A phenylalanine in a loop of the target sits at the center of this binding site, with side chains from two binder helices gathered around it. The target is the pyruvate formate-lyase activating enzyme from Bdellovibrio, and the design is an 87-residue minibinder. All structures and effects on binding here come from computation, not experiment.

Target sequence: MNIYKHDIVFQEVPNHISLAFYVCGCPLKCPGCHSPELWTEKTGTPLTPIMFLELVRRYRQRISCVLFLGGEWRQDELLEFLKLAHQEDLLTALYTGLDHIPHELQQHLDFLKTGPWITARGGLWSPTTNQIFRDLRSGETLNHLFQHNTKEPSL

Starting binder: LNIKIFDFDEDDDDDLDKTYRKEIINFGDNAAEIIYEEYKDKLDKDEIIDEMSKKFIDIFLYQFGIKNISKSGVRKFAEKRYKKIKQ

Modelled complex:
Amino acid sequence: MNIYKHDIVFQEVPNHISLAFYVCGCPLKCPGCHSPELWTEKTGTPLTPIMFLELVRRYRQRISCVLFLGGEWRQDELLEFLKLAHQEDLLTALYTGLDHIPHELQQHLDFLKTGPWITARGGLWSPTTNQIFRDLRSGETLNHLFQHNTKEPSL
Amino acid sequence: LNIKIFDFDEDDDDDLDKTYRKEIINFGDNAAEIIYEEYKDKLDKDEIIDEMSKKFIDIFLYQFGIKNISKSGVRKFAEKRYKKIKQ
Repeated sequence: MNIYKHDIVFQEVPNHISLAFYVCGCPLKCPGCHSPELWTEKTGTPLTPIMFLELVRRYRQRISCVLFLGGEWRQDELLEFLKLAHQEDLLTALYTGLDHIPHELQQHLDFLKTGPWITARGGLWSPTTNQIFRDLRSGETLNHLFQHNTKEPSL
Repeated sequence: LNIKIFDFDEDDDDDLDKTYRKEIINFGDNAAEIIYEEYKDKLDKDEIIDEMSKKFIDIFLYQFGIKNISKSGVRKFAEKRYKKIKQ
């Protein structure tokens, strides 16, 4: 499984500081995708279990979640990393463009965002979005945590 | 929720607000350390505080739903976290 980069993100999993992995080789190639650089595996670096654990432990004191942006097309490798994150007492999250994922993946995820990018409908901040963010521990849909502002930010 | 940024580091009269403030402060402390480690070799003090302030505006508004946010108050919150790290 090749990654384009890793980053620390503050908003993609509500109430968590997450170590995010940007996974290369997305097969969906959604029209108008914000990250077309992730469609090819050629630009990525292999993520090994040793490298994964080094990154996780580097941030372990400051993060509470590991987020994969894609990677469900590499199910066996993704499962290994999700289990390693849980062994490190971190929550797990996946962002996928699929509407459904295998049950085995769901069993190792605490949070799941599903839905392809559809420009006319927008992302999780949009009231018309086709994307759904779920807490798989409770079964609760959490889209309202991305959409609870009644006014645009003054930023 | 209408909490002024300066109130985060003081005791509050409301029990629920005390727990919530501690969560905001802990999240902010962790975020500040991550931002500092990312930029400490790339940016000067004021530029790092600017990066913290940008992130804190988004965190307070979207993560914690804090609507009464002043830019100067957020910068003071960031400066206080920067000083803690440099101790």

That phenylalanine, target F10, meets F27 and A31 of binder helix 1 and K55 and I59 of helix 2. Binder N30, E33 and I34 lie against target R62, with E33 forming a salt bridge. Further along helix 2, Q63 hydrogen-bonds to target N15, while binder L61 and Y62 face the target's C-terminal tail. Each step makes one or more replacements in the parent, the best design so far.

## Step 1: K67S

K67S, in a binder loop, is predicted to make the design bind better. The lysine only grazes target N149 and T150, and the serine holds no lasting contact, so the contacts do not explain the gain. S67 is carried forward.

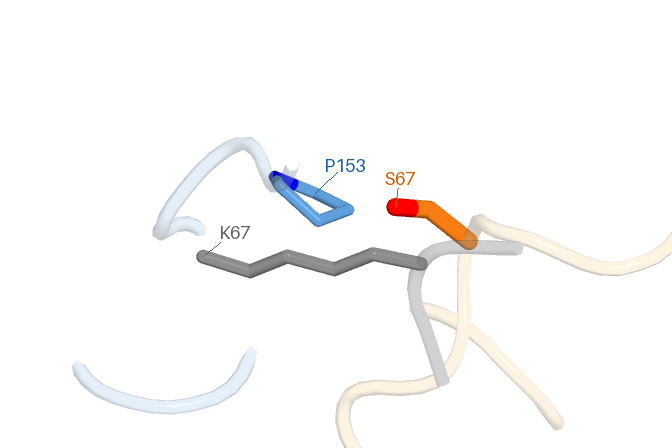
K67S near target P153, with the old binder laid onto the new pose, the old side chain in gray, the new one in orange and the target residue in blue. These views use one predicted model apiece and draw its polar contacts as dashes; the text follows the consensus of the predictions, so the two can differ.

## Step 2: L61Y

Modelling L61Y, on helix 2, suggests better binding. In the parent the leucine just brushes target N149, whereas the tyrosine lightly touches target H148 and K151. A longer side chain with a ring and a hydroxyl may suit this polar tail better, though such faint contacts are thin evidence. Y61 is kept.

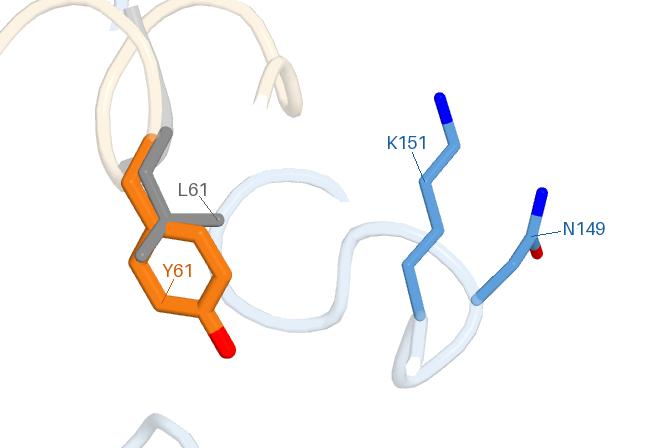
L61Y beside target N149 and K151.

## Step 3: E10S

With E10S, the binder is expected to bind about as well as before. Neither glutamate nor serine at this binder loop position stays in touch with the target, which probably explains why losing the charge matters little. The parent is unchanged.

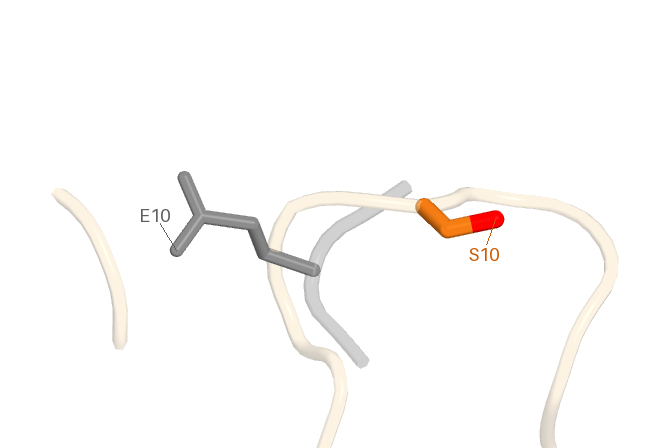
E10S, with the old binder laid onto the new pose and no target residue close enough to draw.

## Step 4: D15G

D15G against the parent: equivalent in predicted binding. This binder loop residue is off the interface before and after. Glycine removes a charge and allows more backbone freedom, with no apparent benefit, and the aspartate stays.

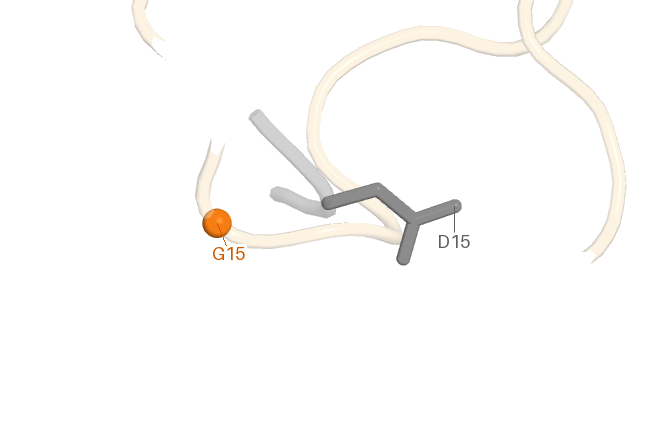
D15G, with the old binder overlaid on the new pose and no target residue within drawing range.

## Step 5: F27L+I59M

F27L+I59M makes the design bind worse in the model. On helix 1, F27 lies against target F10, H16 and I17; leucine keeps F10 and I17 but loses H16. On helix 2, M59 meets target F10 as the isoleucine does.

The pose also shifts. Binder I34 picks up target H6, D7 and Y59, while binder A31 leaves target F10, and binder N30 and E33 no longer rest against target R62. The broad phenylalanine ring may help seat helix 1, but its loss cannot be separated from the effect of the more flexible methionine. Both replacements are dropped.

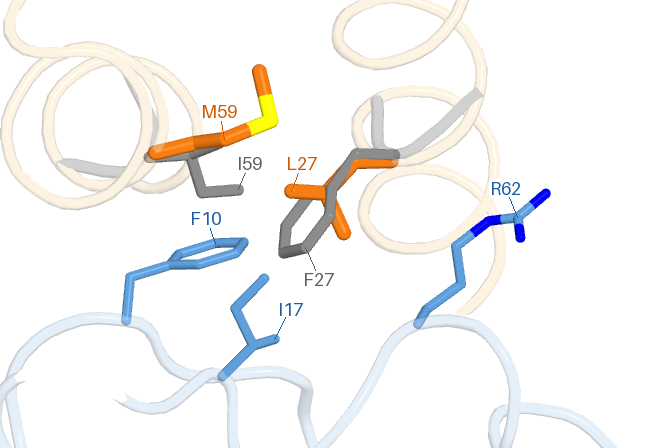
F27L+I59M with target F10, I17 and R62, the old binder laid onto the new pose.

## Step 6: I3V+I57V+D58K

The calculation for I3V+I57V+D58K points to better binding. Binder position 3, in a loop, engages the target in neither form. On helix 2, V57 settles against target L155, where the isoleucine has no stable partner. K58 keeps the aspartate's glancing contact with target Q11 and also brushes target E152. Elsewhere, binder Y61 gains a backbone hydrogen bond to target H148.

A positive charge in place of a negative one near E152 is a plausible benefit, as is the new hydrophobic contact, but neither is tested alone. All three replacements enter the parent.

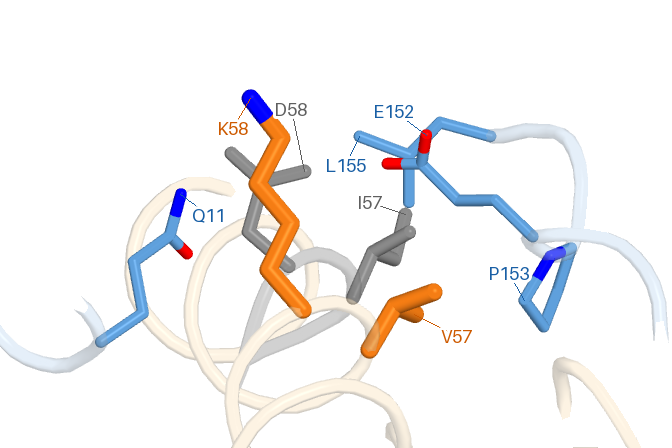
D58K and I57V with target Q11, E152, P153 and L155.

## Step 7: F8I

As for F8I, predicted binding ends up about where it was. This binder loop position forms no persistent contact with the target as either an aromatic or a branched residue. The parent keeps its phenylalanine.

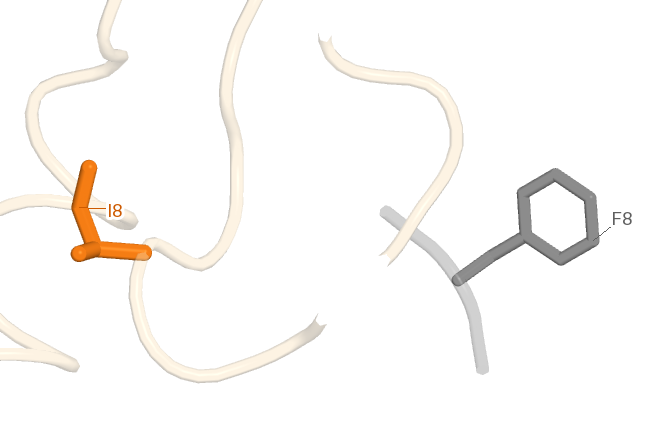
F8I, with the old binder laid onto the new pose and no target residue near enough to show.

## Step 8: V57W+Y62K+Q63M

V57W+Y62K+Q63M against the parent: far weaker predicted binding. All three sit on helix 2. W57 contacts target P153 instead of L155. In the parent, Y62 lies against target Q11, W125 and E152, with a hydrogen bond to E152 and a backbone hydrogen bond to target H148; lysine merely skims target Q11, L145 and H148. M63 retains target P14 but gives up the glutamine's packing against target F10 and its hydrogen bonds to the backbone of F10 and N15.

Binder K58 gains a backbone hydrogen bond to target Q11, while binder Y61 loses its packing against H148. The lost hydrogen bonds are a likely cause, though no single replacement can be blamed. None is kept.

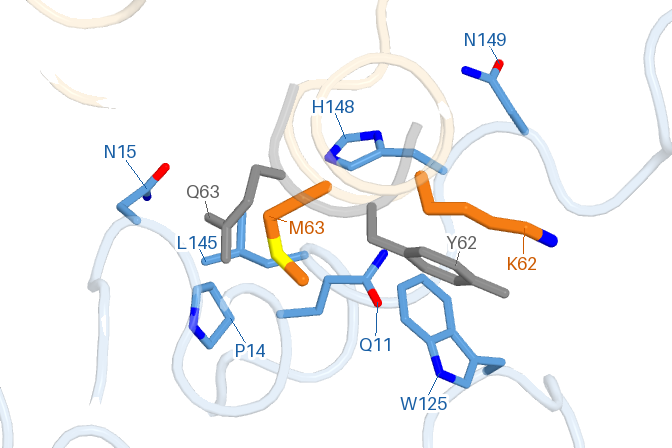
Q63M and Y62K among target Q11, P14, N15, W125, L145, H148 and N149.

## Step 9: Q63F

Q63F alone makes predicted binding far worse. The parent's glutamine, on helix 2, rests against target F10 and P14 and hydrogen-bonds to the backbone of F10 and N15. The variant cannot be placed reliably on the target, so its contacts are unknown. The likely reading is that this loop's exposed backbone needs a polar partner, which a phenyl ring cannot supply. Q63 stays.

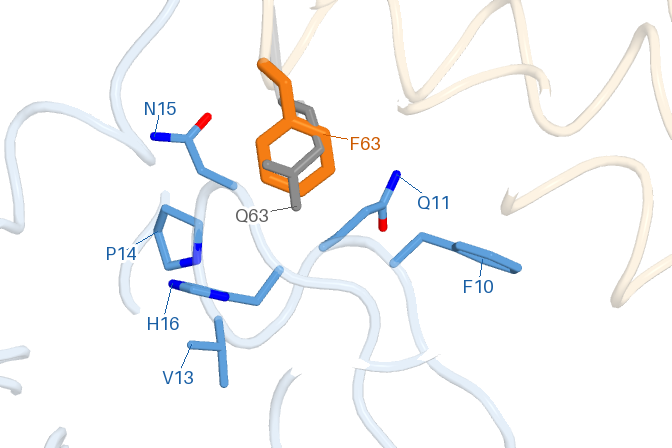
Q63F with target F10, Q11, V13, P14, N15 and H16.

## Step 10: E23R+I69V

Modelling E23R+I69V suggests improved binding. Neither original residue has a regular partner on the target. Now R23, on helix 1, hydrogen-bonds to target N15, and V69, in a loop, nestles against target P153 and L155. Binder Q63 also adds a hydrogen bond to the backbone of target V13. Arginine offers long reach and hydrogen-bond donors, and valine a compact nonpolar surface, so either or both could account for the gain. Both are carried forward.

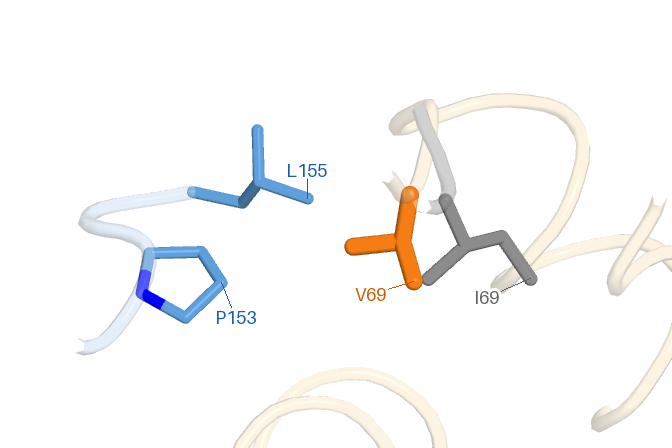
I69V beside target P153 and L155.

## Step 11: Q63L

With Q63L, the binder ends up far worse in predicted binding. The glutamine now bonds to the backbone of target F10, V13 and N15, whereas leucine yields no trustworthy pose. Leucine is close to glutamine in size yet fares badly, as phenylalanine does, which suggests that the missing amide matters more than bulk. The parent stands.

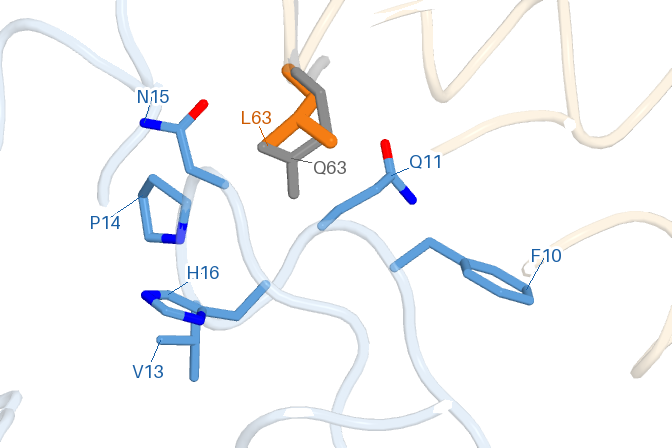
Q63L with target F10, Q11, V13, P14, N15 and H16.

## Step 12: Y61H

Y61H against the parent: weaker computed binding. By now this helix 2 tyrosine lies along target H148, T150, K151, E152 and P153, with a backbone hydrogen bond to H148 and a hydrogen bond to the backbone of T150. Histidine keeps only a faint touch on H148.

Its neighbors change too. Binder Y62 trades packing against target E152 for W125, and binder S67 and V69 both lose target P153. The smaller ring seems unable to hold the tail against the binder. Y61 is retained.

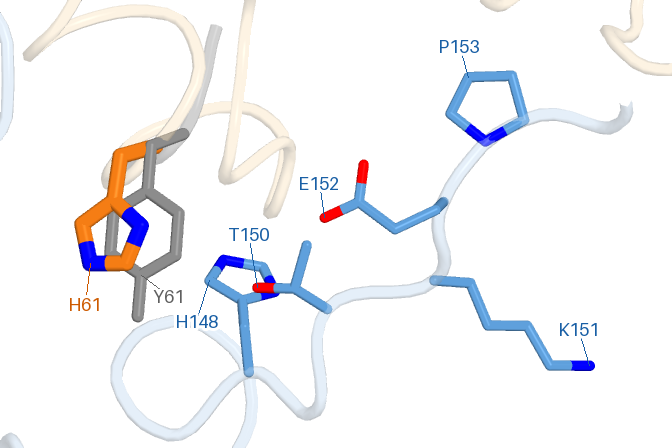
Y61H alongside target H148, T150, K151, E152 and P153.

## Step 13: E37D+S72E+K86M

E37D+S72E+K86M leaves predicted binding essentially unchanged. On helix 1, D37 just reaches target R62, where the glutamate makes no consistent contact. Binder positions 72 and 86, on helix 3, remain off the interface. Binder V69 loses its contact with target P153, without an evident net cost. These replacements are not adopted.

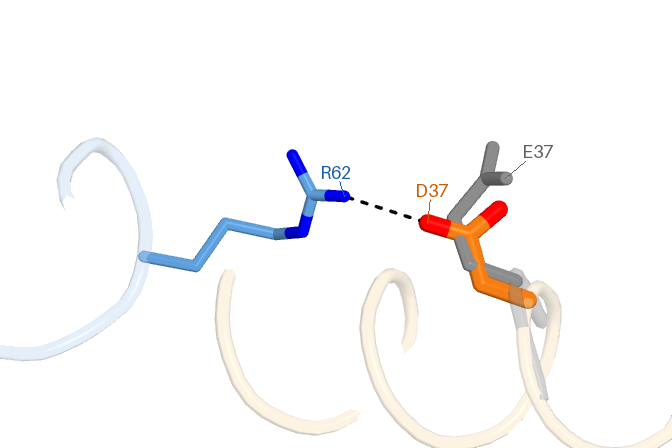
E37D near target R62.

## Step 14: A31I

The calculation for A31I indicates far poorer binding. The alanine's methyl group, on helix 1, sits directly against target F10, and with isoleucine no dependable pose emerges. Binder F27, K55 and I59 surround the same residue, so there is probably no room for a larger, branched side chain. A31 stays.

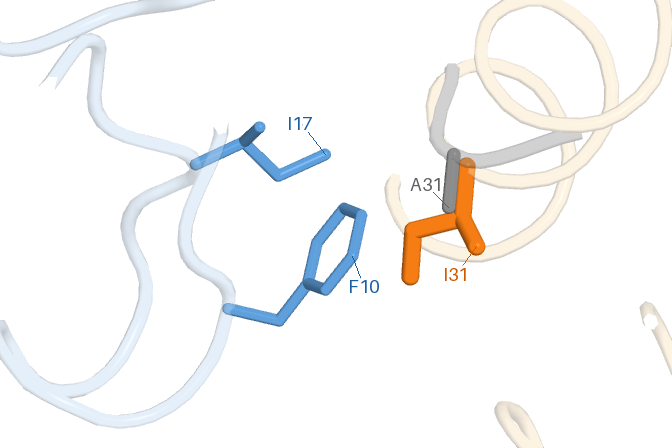
A31I with target F10 and I17.

## Step 15: N30D+K55A

As for N30D+K55A, the binder is predicted to bind worse. On helix 1, D30 lies against target R62 as the asparagine does, with no new salt bridge apparent despite the opposite charges. On helix 2, shortening K55 to alanine leaves only a marginal contact with target F10, although binder I35 now meets that residue. Lysine's long hydrocarbon stem may be useful cover for the ring, but the aspartate could share the blame. Neither is kept.

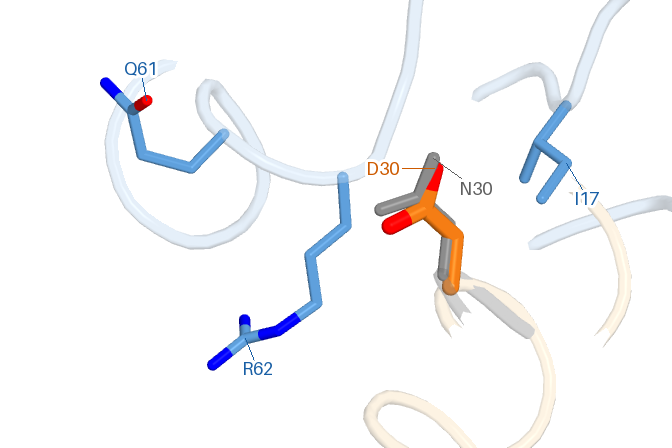
N30D with target I17, Q61 and R62.

## Step 16: A31Q+I59L+S70D

A31Q+I59L+S70D against the parent: far weaker in the model. In the parent, A31 on helix 1 and I59 on helix 2 both press against target F10, and loop residue S70 grazes target L155. The variant's placement is too uncertain to assign contacts. Crowding at position 31 would agree with A31I, though the other two replacements may contribute. The parent is unchanged.

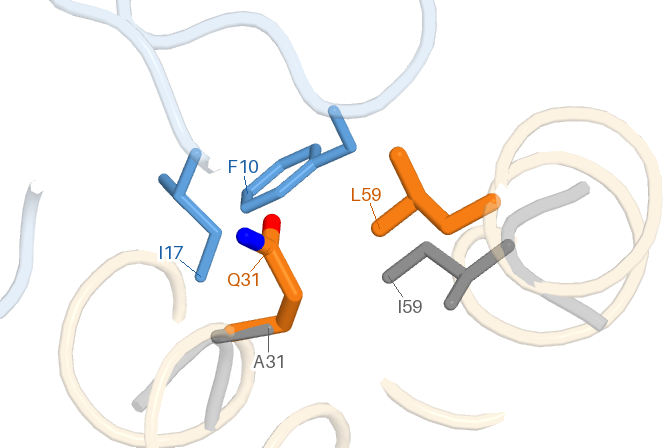
A31Q and I59L with target F10 and I17, the variant laid onto the parent's pose.

## The resulting design

The best design carries I3V+E23R+I57V+D58K+L61Y+K67S+I69V. It is predicted to bind far better than the start, and its interface is modelled with confidence. Some contacts are firmer than when their residues first appear: binder K58 forms a salt bridge with target E152, and binder S67 hydrogen-bonds to target T150 and rests against P153.

Final binder: LNVKIFDFDEDDDDDLDKTYRKRIINFGDNAAEIIYEEYKDKLDKDEIIDEMSKKFVKIFYYQFGISNVSKSGVRKFAEKRYKKIKQ

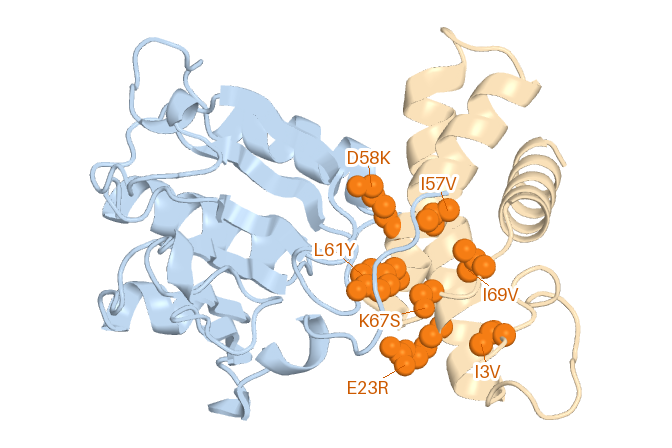
The whole final complex, with the target in pale blue, the binder in pale orange and the side chains that differ from the start as orange spheres.

## What this target wants

The predictions favor a close, nonpolar fit around target F10, provided by a small alanine at binder position 31 together with F27, I59 and the long K55. The case for those last three rests on combined replacements. Just as strongly, they favor glutamine at binder position 63, whose amide bonds to the backbone of the same target loop. Binder N30, E33 and I34 cover target R62, though none is tested alone.

Along the target's tail, the predictions prefer tyrosine to leucine or histidine at binder position 61, and serine to lysine at 67. Support is less direct for binder Y62, a positive residue at 58 near target E152, valines at 57 and 69 against target P153 and L155, and an arginine at 23 reaching target N15.

The changes to avoid are added bulk at binder position 31, a hydrophobic residue at 63 and a smaller ring at 61. The replacements tried away from the interface, at binder positions 8, 10, 15, 72 and 86, bring no predicted gain.